# Edits to a nanobody against an Hpt domain protein

The starting design is a nanobody (VHH) of 113 residues that settles into no reliable position on its target, an Hpt domain-containing protein from Roseibacillus ishigakijimensis. All structures and outcomes here are computed predictions, not experimental results.

Target sequence, possibly one domain of the protein: MTMDDLIDEDYLQSLGGREDEEIGLVLEDFLSGLPDSAHSLRQRLEAGERERVREEAHALKGSARMCGFAAIGNKAAELEEMAAGGQALPEGEQWSEDVVKLGEATQRALR

Starting nanobody: EVQLVESGGGVVQPGGSLRLSCVASRIYDGFDATAWYRQTPGNQRDWLATIMFRDLKFYADSVKGRFTVSRDNAKNTVYLQMNSLRPEDTALYYCRDMADSYWGQGTLVTVSS

In silico complex, binder last:
């Protein structure tokens, strides 16, 4: 997975660039909270709470995309679509681990 | 699917104020990531302000200090408070849901004497 797959640089430049102090704080705040969001979704997945999964995946998708974090946003979008479409939901532990790994890769790419 | 409706536009004198509203039709979740844009005829939409989770906010330089974005989760509504309006703020104003990249229909703001 390349930097372009993780981060939408053109989008971030349209907001003033990731070097902007306020933008950088927003990006770091999102990433610092990502493990908690992944944990919450893991619990919803393990409990079979399909509508809660859809709701939380939707929220994660929006927040990730506003930060320019394309891979995380797309991962959340896939989960939202599965939940909304009645498809079999992924295994919660694996899904949450994949999201945390994406967050770690994204943090490295920001440096 | 989220449907967004902007309101609160109108005609105001230079130096005046307006508050725009963006209401989501979905009743399950509030807005976690909402942005405001404006558009003049023949131009692309310009980003103005964003409100994110935890009420994190940031603004384009052209409106910083004059515009404030806020949210009322109980009403499923995001606001744009516009102060010290100038003739160049005349535009069609849109809110955007970043989760699905949906746009509202727009609300017109005209600043003229």
């Amino acid at each position: 997975m390349t930097m372009d797959d993780l981060i939408d640089e053109d989008y971030l430049q349209s907001l003033g660039g990731r070097e902007d102090e306020e933008i950088g704080l927003v990006l770091e705040d999102f990433l610092s909270g990502l493990p908690d969001s992944a944990h919450s979704l893991r619990q919803r997945l393990e409990a079979g709470e399909r509508e809660r999964v859809r709701e939380e995946a939707h929220a994660l998708k929006g927040s990730a995309r506003m930060c320019g974090f394309a891979a995380i946003g797309n991962k959340a979008a896939e989960l939202e679509e599965m939940a909304a479409g009645g498809q079999a939901l992924p295994e919660g532990e694996q899904w949450s681990e994949d999201v945390v790994k994406l967050g770690e890769a994204t943090q490295r790419a920001l440096r | 699917e989220v449907q967004l409706v902007e309101s609160g536009g109108g005609v105001v004198q230079p130096g005046g104020s307006l508050r725009l509203s963006c209401v989501a039709s979905r009743i399950y979740d509030g807005f976690d990531a909402t942005a405001w844009y404006r558009q003049t005829p023949g131009n692309q939409r310009d980003w103005l302000a964003t409100i994110m989770f935890r009420d994190l906010k940031f603004y384009a330089d052209s409106v910083k200090g004059r515009f404030t974005v806020s949210r009322d989760n109980a009403k499923n509504t995001v606001y744009l408070q516009m102060n010290s309006l100038r003739p160049e703020d005349t535009a069609l104003y849109y809110c955007r849901d970043m989760a699905d990249s949906y746009w509202g229909q727009g609300t017109l703001v005209t600043v003229s004497s």

Residues are numbered sequentially along each chain, not by an antibody scheme. Each mutant is made from, and compared with, the best design so far, called the incumbent.

## Leucine in place of Phe53

With leucine in place of Phe53 in CDR2, predicted binding is much stronger, and this mutant becomes the incumbent. The nanobody now takes a defined pose, though Leu53 only grazes the target's Ala59 and Ser63. Removing an obstructive ring may matter more than anything leucine adds.

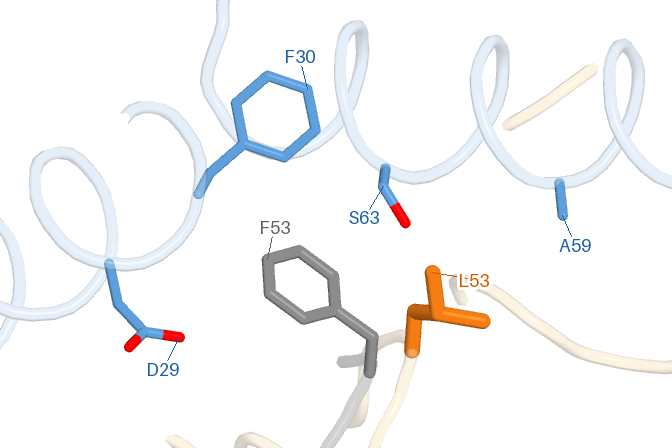
Leucine (orange) in place of Phe53 (gray), with the target's Asp29, Phe30, Ala59 and Ser63 in blue. Only one of the repeated predictions is pictured each time, with dashes for its possible hydrogen bonds; the text follows the consensus of the predictions, so the two can differ.

## Phenylalanine in place of Met98

Phenylalanine in place of Met98 in CDR3 is expected to reduce affinity, so the incumbent stays. Both side chains rest on the target's Tyr11 and Met66. The binder's Leu53 gains packing on target Ser63, and its Ala99 a backbone hydrogen bond to Lys61, so the contacts leave the decline unexplained.

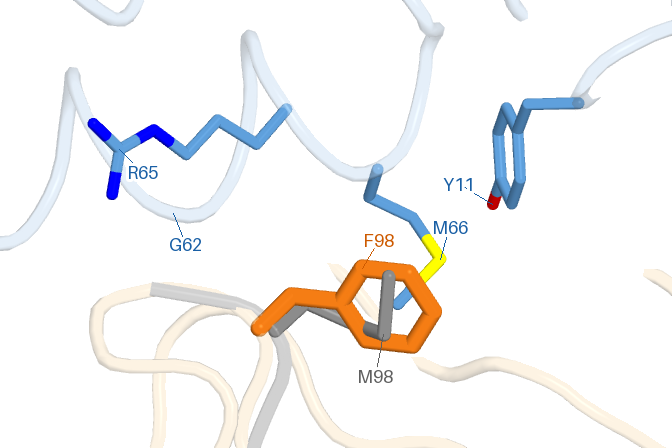
Phenylalanine in place of Met98, with target Tyr11, Gly62, Arg65 and Met66.

## Serine in place of Thr34

Serine in place of Thr34 in CDR1 is predicted to be deleterious and is dropped. Either residue just brushes the target's Met66. Elsewhere, the binder's Asp29 leaves target His58 and nears the like-charged Glu55, which may outweigh new contacts made by the binder's Leu53 and Arg54.

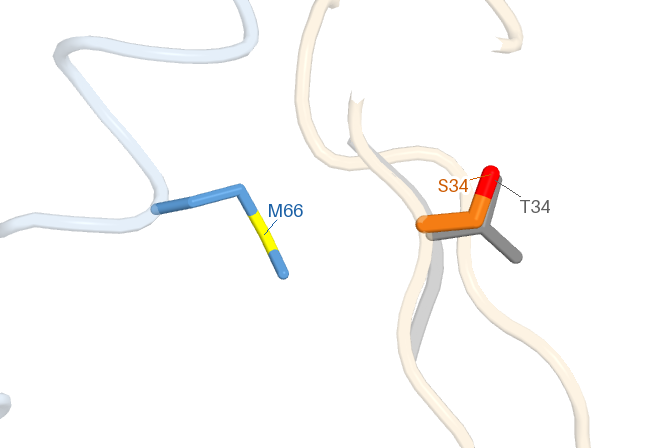
Serine in place of Thr34, with target Met66.

## Leucine in place of Phe58

Leucine in place of Phe58 in CDR2 is predicted to be neutral, and phenylalanine stays. The ring covers the target's Leu15, Glu22, Ile23, Val26 and Met66. Leucine loses Leu15 and Met66, but a smaller hydrophobe seems adequate, perhaps helped by new contacts between binder Leu53 and target Ser63.

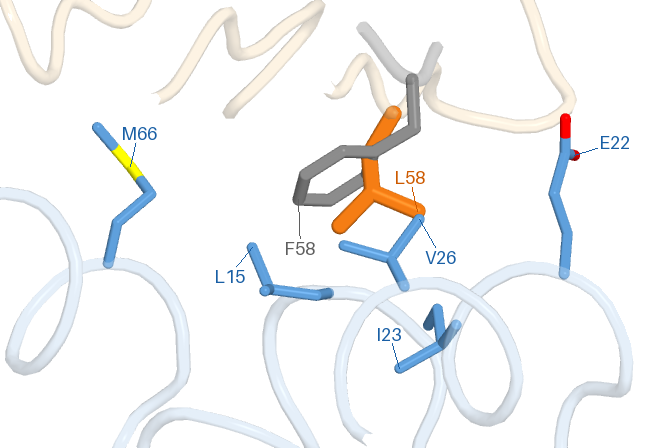
Leucine in place of Phe58, with target Leu15, Glu22, Ile23, Val26 and Met66.

## Phenylalanine in place of Met52

The mutant with phenylalanine in place of Met52 in CDR2 is expected to be a much weaker binder and is discarded. Methionine fits against the target's Val26, Ser63, Met66 and Cys67, whereas phenylalanine leaves no dependable pose. A rigid ring is probably too bulky here.

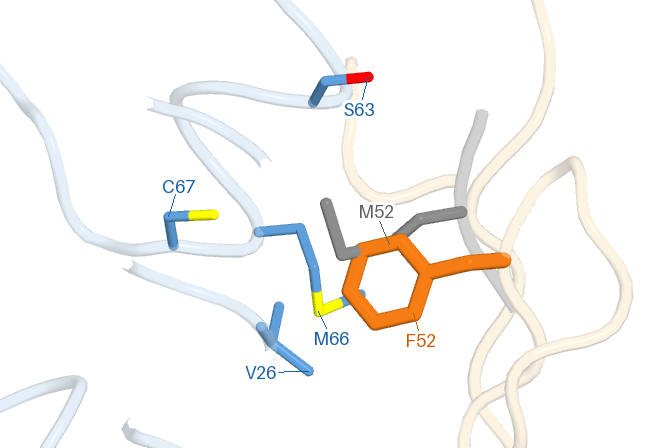
Phenylalanine in place of Met52, with target Val26, Ser63, Met66 and Cys67.

## Alanine in place of Gly30, methionine in place of Asp32

Alanine in place of Gly30 and methionine in place of Asp32, both in CDR1, are together expected to reduce affinity sharply. Neither is kept. In the incumbent, Gly30 skims the target's His58 and Asp32 lies against Ala59. The mutant's pose is uncertain, and either edit could be responsible.

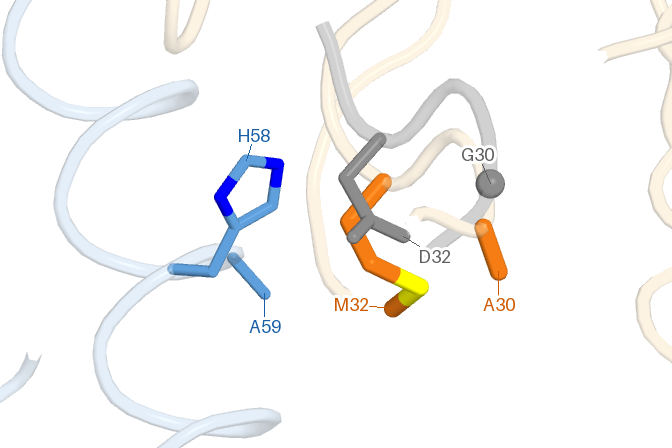
Alanine in place of Gly30 and methionine in place of Asp32, with target His58 and Ala59.

## Aspartate in place of Ala33

Aspartate in place of Ala33 in CDR1 is expected to enhance affinity, giving a new incumbent. It retains alanine's packing on the target's Gly62 and Met66, and also meets Ser63, hydrogen bonding to its side chain and backbone. These polar contacts plausibly explain the gain.

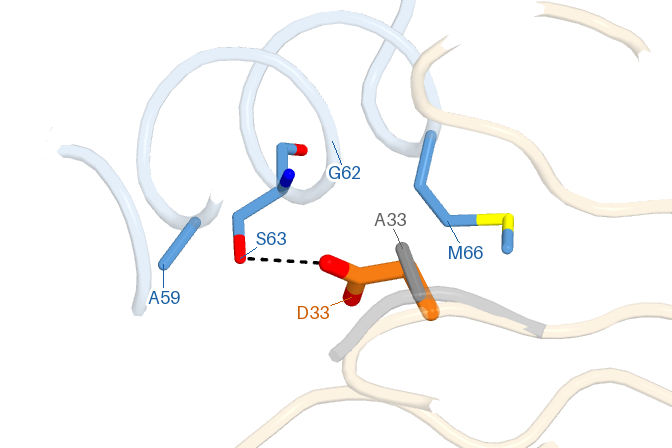
Aspartate in place of Ala33, with target Ala59, Gly62, Ser63 and Met66.

## Glycine in place of Ala99

With glycine in place of Ala99 in CDR3, predicted binding is far weaker, so alanine stays. Alanine sits against the target's His58 while its backbone hydrogen bonds to Arg65. The mutant has no reliable pose, perhaps because glycine both removes the methyl group and loosens the loop.

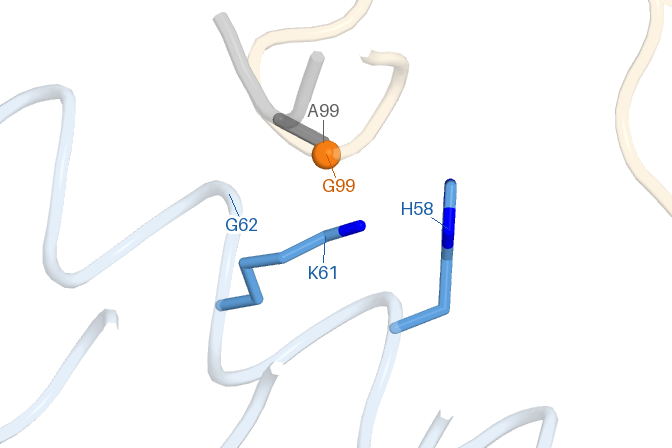
Glycine in place of Ala99, with target His58, Lys61 and Gly62.

## Glutamate in place of Asp100

Glutamate in place of Asp100 in CDR3 is predicted to be deleterious and is not kept. Both acids form a salt bridge with the target's Lys61 and lie near the like-charged Glu80. Glutamate adds packing on His58, so lost contacts are not the explanation. Its extra flexibility may be costly.

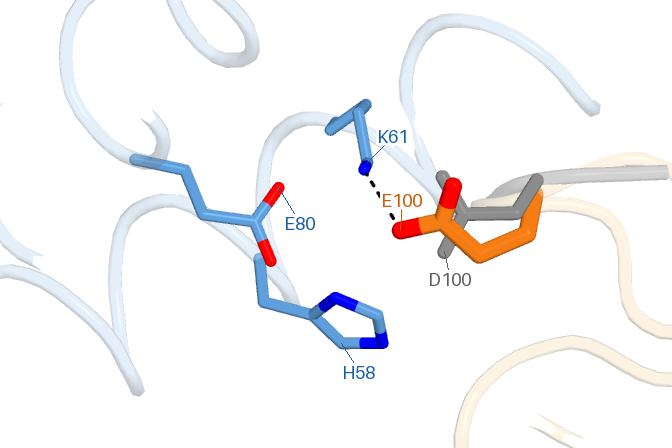
Glutamate in place of Asp100, with target His58, Lys61 and Glu80.

## Tyrosine in place of Asp100

Tyrosine in place of Asp100 is expected to reduce affinity greatly, and aspartate remains. The bulky, uncharged ring cannot form the salt bridge to the target's Lys61, and no clear pose emerges. Alongside the glutamate result, this suggests that both charge and short length matter.

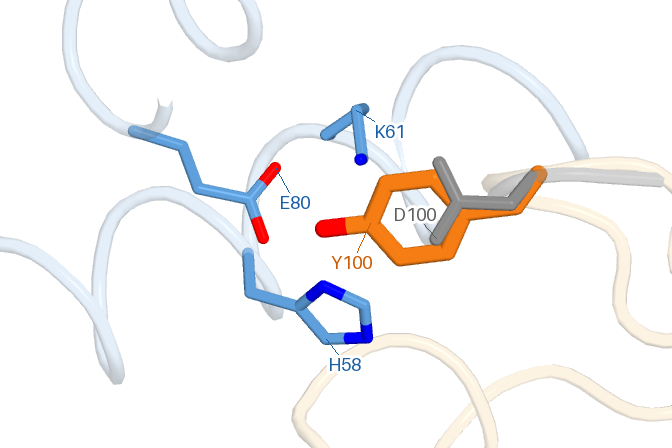
Tyrosine in place of Asp100, laid onto the incumbent's pose, with target His58, Lys61 and Glu80.

## Phenylalanine in place of Tyr28 and Met98, alanine in place of Met52

The mutant with phenylalanine in place of Tyr28 (CDR1), alanine in place of Met52 and phenylalanine in place of Met98 is expected to be a stronger binder. All these edits carry forward.

Position 28 loses its contact with the target's His58. Position 52 withdraws from Val26 and Ser63 and only grazes Met66, while Phe98 adds Arg65 to its packing on Tyr11 and Met66. The binder's Phe58 also gains target Met66, and Ala99 a backbone hydrogen bond to Lys61. No single edit can be credited, but Phe98 was unfavorable alone, so its effect may depend on its surroundings.

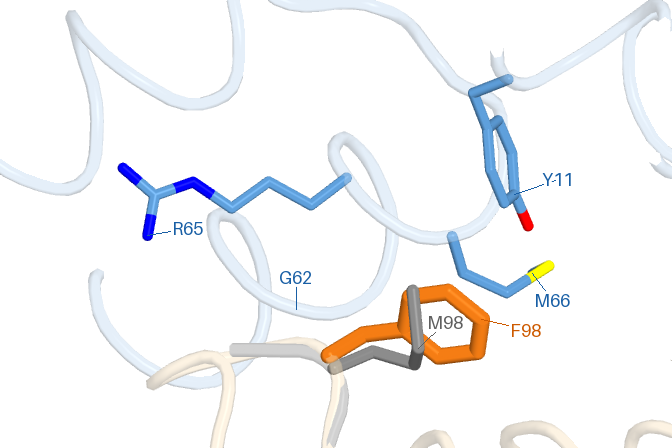
Phenylalanine in place of Met98, with target Tyr11, Gly62, Arg65 and Met66.

## Leucine in place of Phe31

Predicted binding is essentially unchanged with leucine in place of Phe31 in CDR1, and the incumbent stands. Neither residue touches the target consistently, which probably explains the indifference. New packing of binder Phe98 on target Gly62 brings no evident benefit.

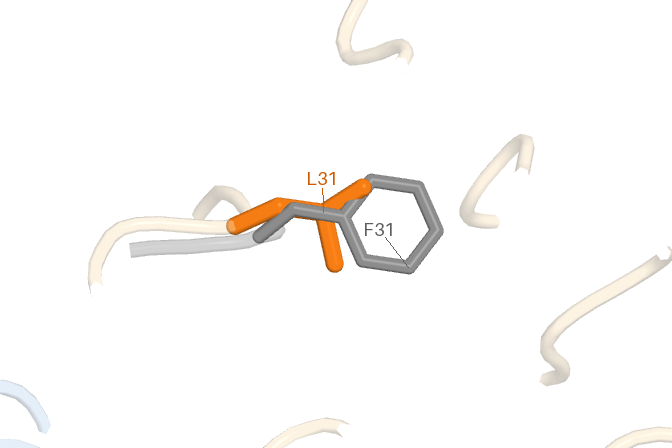
Leucine in place of Phe31, with no target residue close enough to draw.

## Asparagine in place of Phe58

Asparagine in place of Phe58 is predicted to be strongly deleterious and is rejected. It keeps the target's Glu22 and Ile23 but loses Val26 and Met66, and the salt bridge from binder Asp29 to target Arg54 disappears. Since leucine was tolerated earlier, this patch appears to need a nonpolar side chain more than a ring.

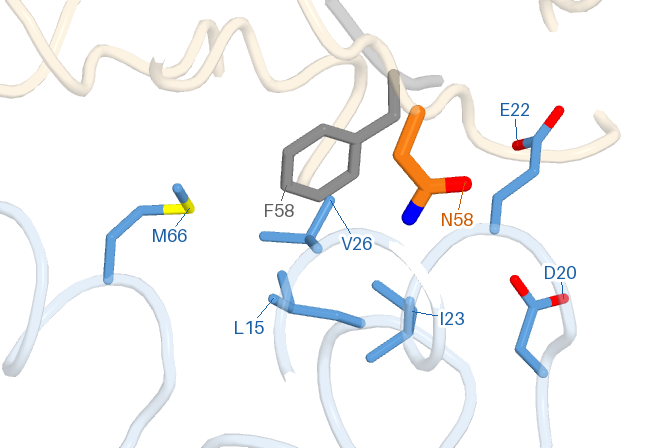
Asparagine in place of Phe58, with target Leu15, Glu22, Ile23, Val26 and Met66.

## Proline in place of Asp33 and Leu53

Proline in place of Asp33 and proline in place of Leu53 are together expected to enhance affinity, and this mutant becomes the incumbent. Pro33 still rests on the target's Gly62 and Met66 but gives up the hydrogen bonds to Ser63. Pro53 loses leucine's faint contact with Ser63.

Meanwhile, the binder's Asp32 gains packing and a hydrogen bond with target His58, and Ala52 settles onto Met66. The prolines may stiffen the loops in a suitable shape, though their separate effects are unknown.

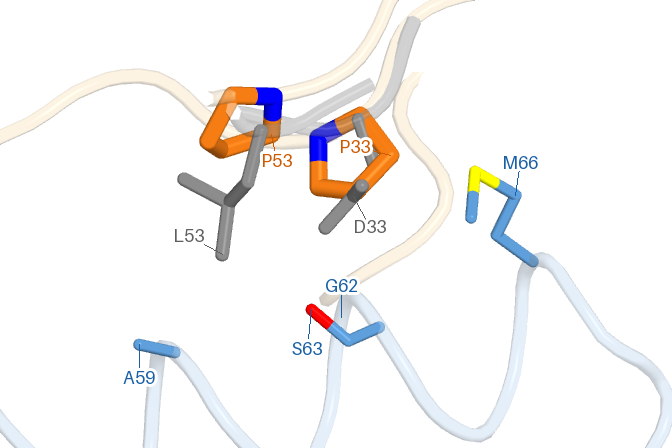
Proline in place of Asp33 and Leu53, with target Ala59, Gly62, Ser63 and Met66.

## Glutamate in place of Asp29

Glutamate in place of Asp29 in CDR1 is predicted to be neutral, so aspartate stays. Aspartate lies against the target's like-charged Glu55, which glutamate hardly touches. Reduced repulsion and reduced packing may cancel out.

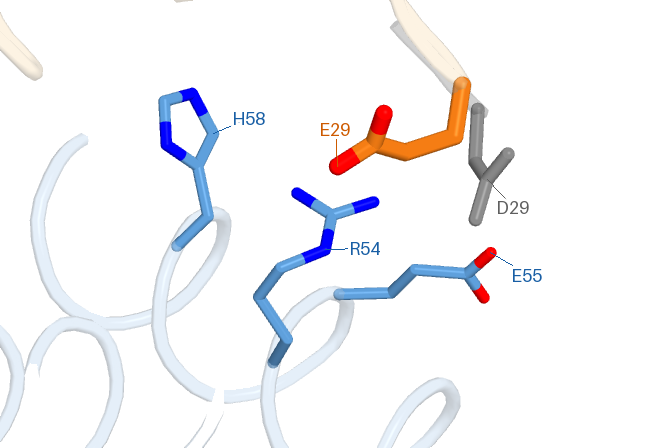
Glutamate in place of Asp29, with target Arg54, Glu55 and His58.

## Asparagine in place of Phe28

Asparagine in place of Phe28 is expected to leave affinity about the same and is not adopted. In this incumbent the ring leans on the target's His58, while asparagine makes no lasting contact. That packing therefore seems dispensable.

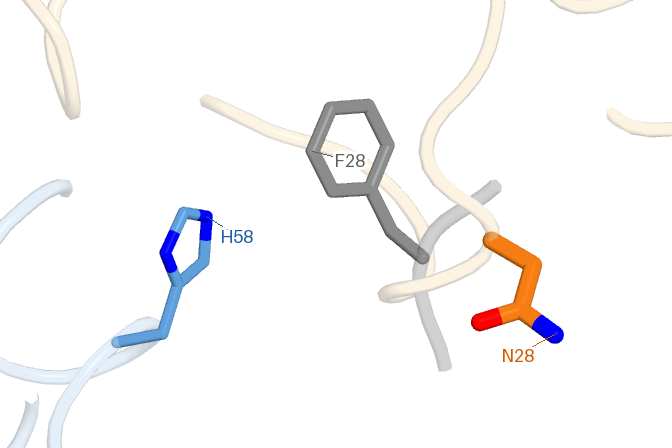
Asparagine in place of Phe28, with target His58.

## Leucine in place of Pro33 and Phe58, valine in place of Ala52

With leucine in place of Pro33, valine in place of Ala52 and leucine in place of Phe58, predicted binding is much weaker, and the incumbent holds. All the original residues touch the target's Met66, and the mutant has no trustworthy pose. Leu58 was tolerated in an earlier design, so crowding at 33 or 52 is a plausible but unproven cause.

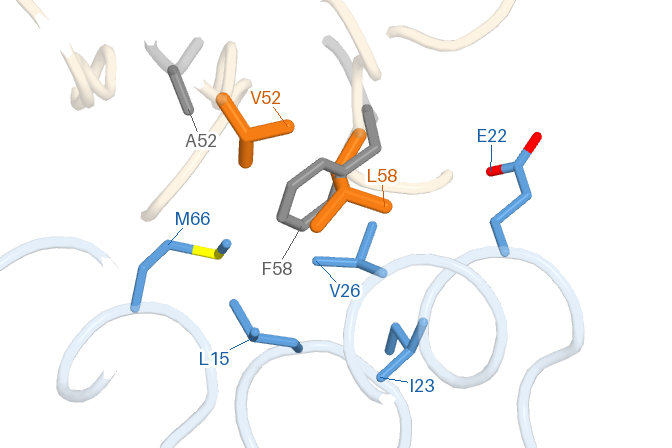
Leucine in place of Phe58 and valine in place of Ala52, with target Leu15, Glu22, Ile23, Val26 and Met66.

## Glycine in place of Leu56, serine in place of Phe98, proline in place of Asp100

Glycine in place of Leu56 (CDR2), serine in place of Phe98 and proline in place of Asp100 are jointly predicted to be severely deleterious, and none is kept. They remove the side chains that cover the target's Val26, Met66 and Tyr11, along with the charge that pairs with Lys61. The pose becomes unreliable, and the blame cannot be divided.

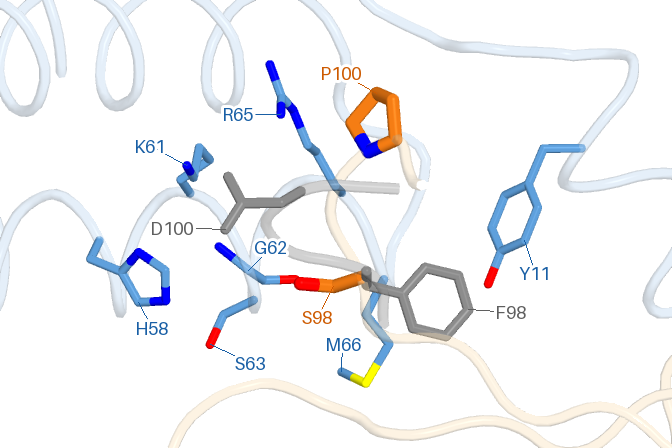
Serine in place of Phe98 and proline in place of Asp100, laid onto the incumbent's pose, with target Tyr11, Lys61, Arg65 and Met66.

## Tryptophan in place of Arg96, glutamine in place of Ala99

The mutant with tryptophan in place of Arg96 and glutamine in place of Ala99, both in CDR3, is expected to be a weaker binder and is set aside. Trp96 loses arginine's light touch on the target's Tyr11. Gln99 packs and hydrogen bonds with His58 and Lys61, but alanine's backbone bond to Arg65 is gone. The binder's Leu56 also leaves target Met66, and its Asp61 nears the target's like-charged Asp20. These shifts may outweigh the new bonds.

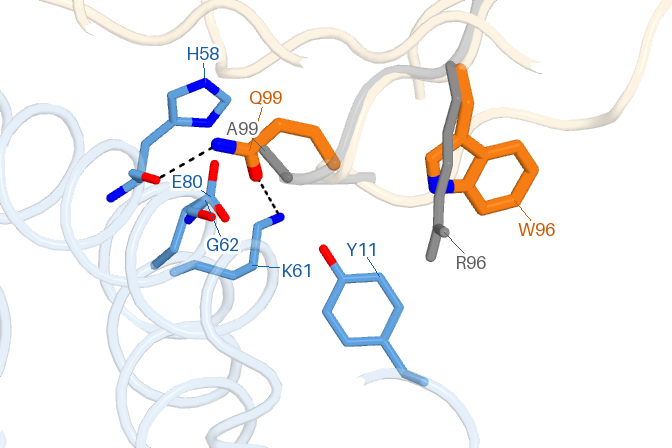
Tryptophan in place of Arg96 and glutamine in place of Ala99, with target Tyr11, His58, Lys61 and Glu80.

## The final design

The best design overall carries Phe28, Pro33, Ala52, Pro53 and Phe98. It has a confidently modelled interface and is expected to be a far stronger binder than the start.

Final nanobody: EVQLVESGGGVVQPGGSLRLSCVASRIFDGFDPTAWYRQTPGNQRDWLATIAPRDLKFYADSVKGRFTVSRDNAKNTVYLQMNSLRPEDTALYYCRDFADSYWGQGTLVTVSS

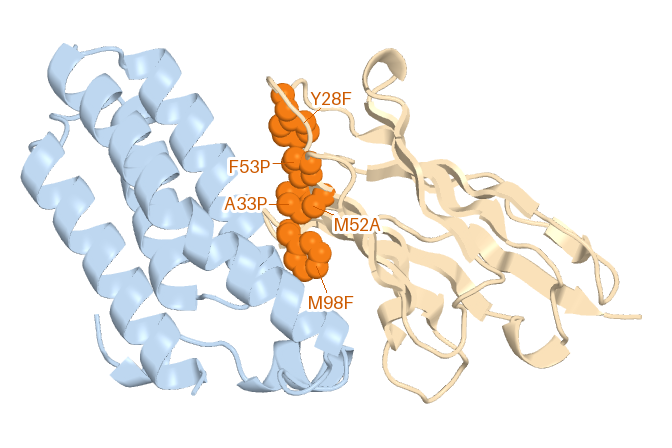
The final complex, with the target pale blue, the binder pale orange and side chains that differ from the start as orange spheres.

## What this target wants

The predictions favor nonpolar cover for a helical surface centered on the target's Met66. The binder's Pro33, Thr50, Ala52, Leu56, Phe58 and Phe98 all meet that residue. Leu56 and Phe58 extend to target Val26, Phe98 to Tyr11, and framework Trp47 covers Leu15. Position 58 needs a hydrophobe, whereas the preference between methionine and phenylalanine at 98 may depend on other edits.

Around this patch, the modelled interface pairs the binder's Asp100 with target Lys61, framework Lys64 with Glu22, and Asp32 with His58. Alanine suits position 99, where the backbone hydrogen bonds to target Lys61 and Arg65. Compact residues, aspartate or proline, are favored at 33, while 28 and 31 tolerate the changes tried.

The predictions argue against phenylalanine at 52 or 53, asparagine at 58, serine at 34, glycine at 99, and side chains longer than aspartate at 100. Extra contacts alone do not ensure stronger predicted binding.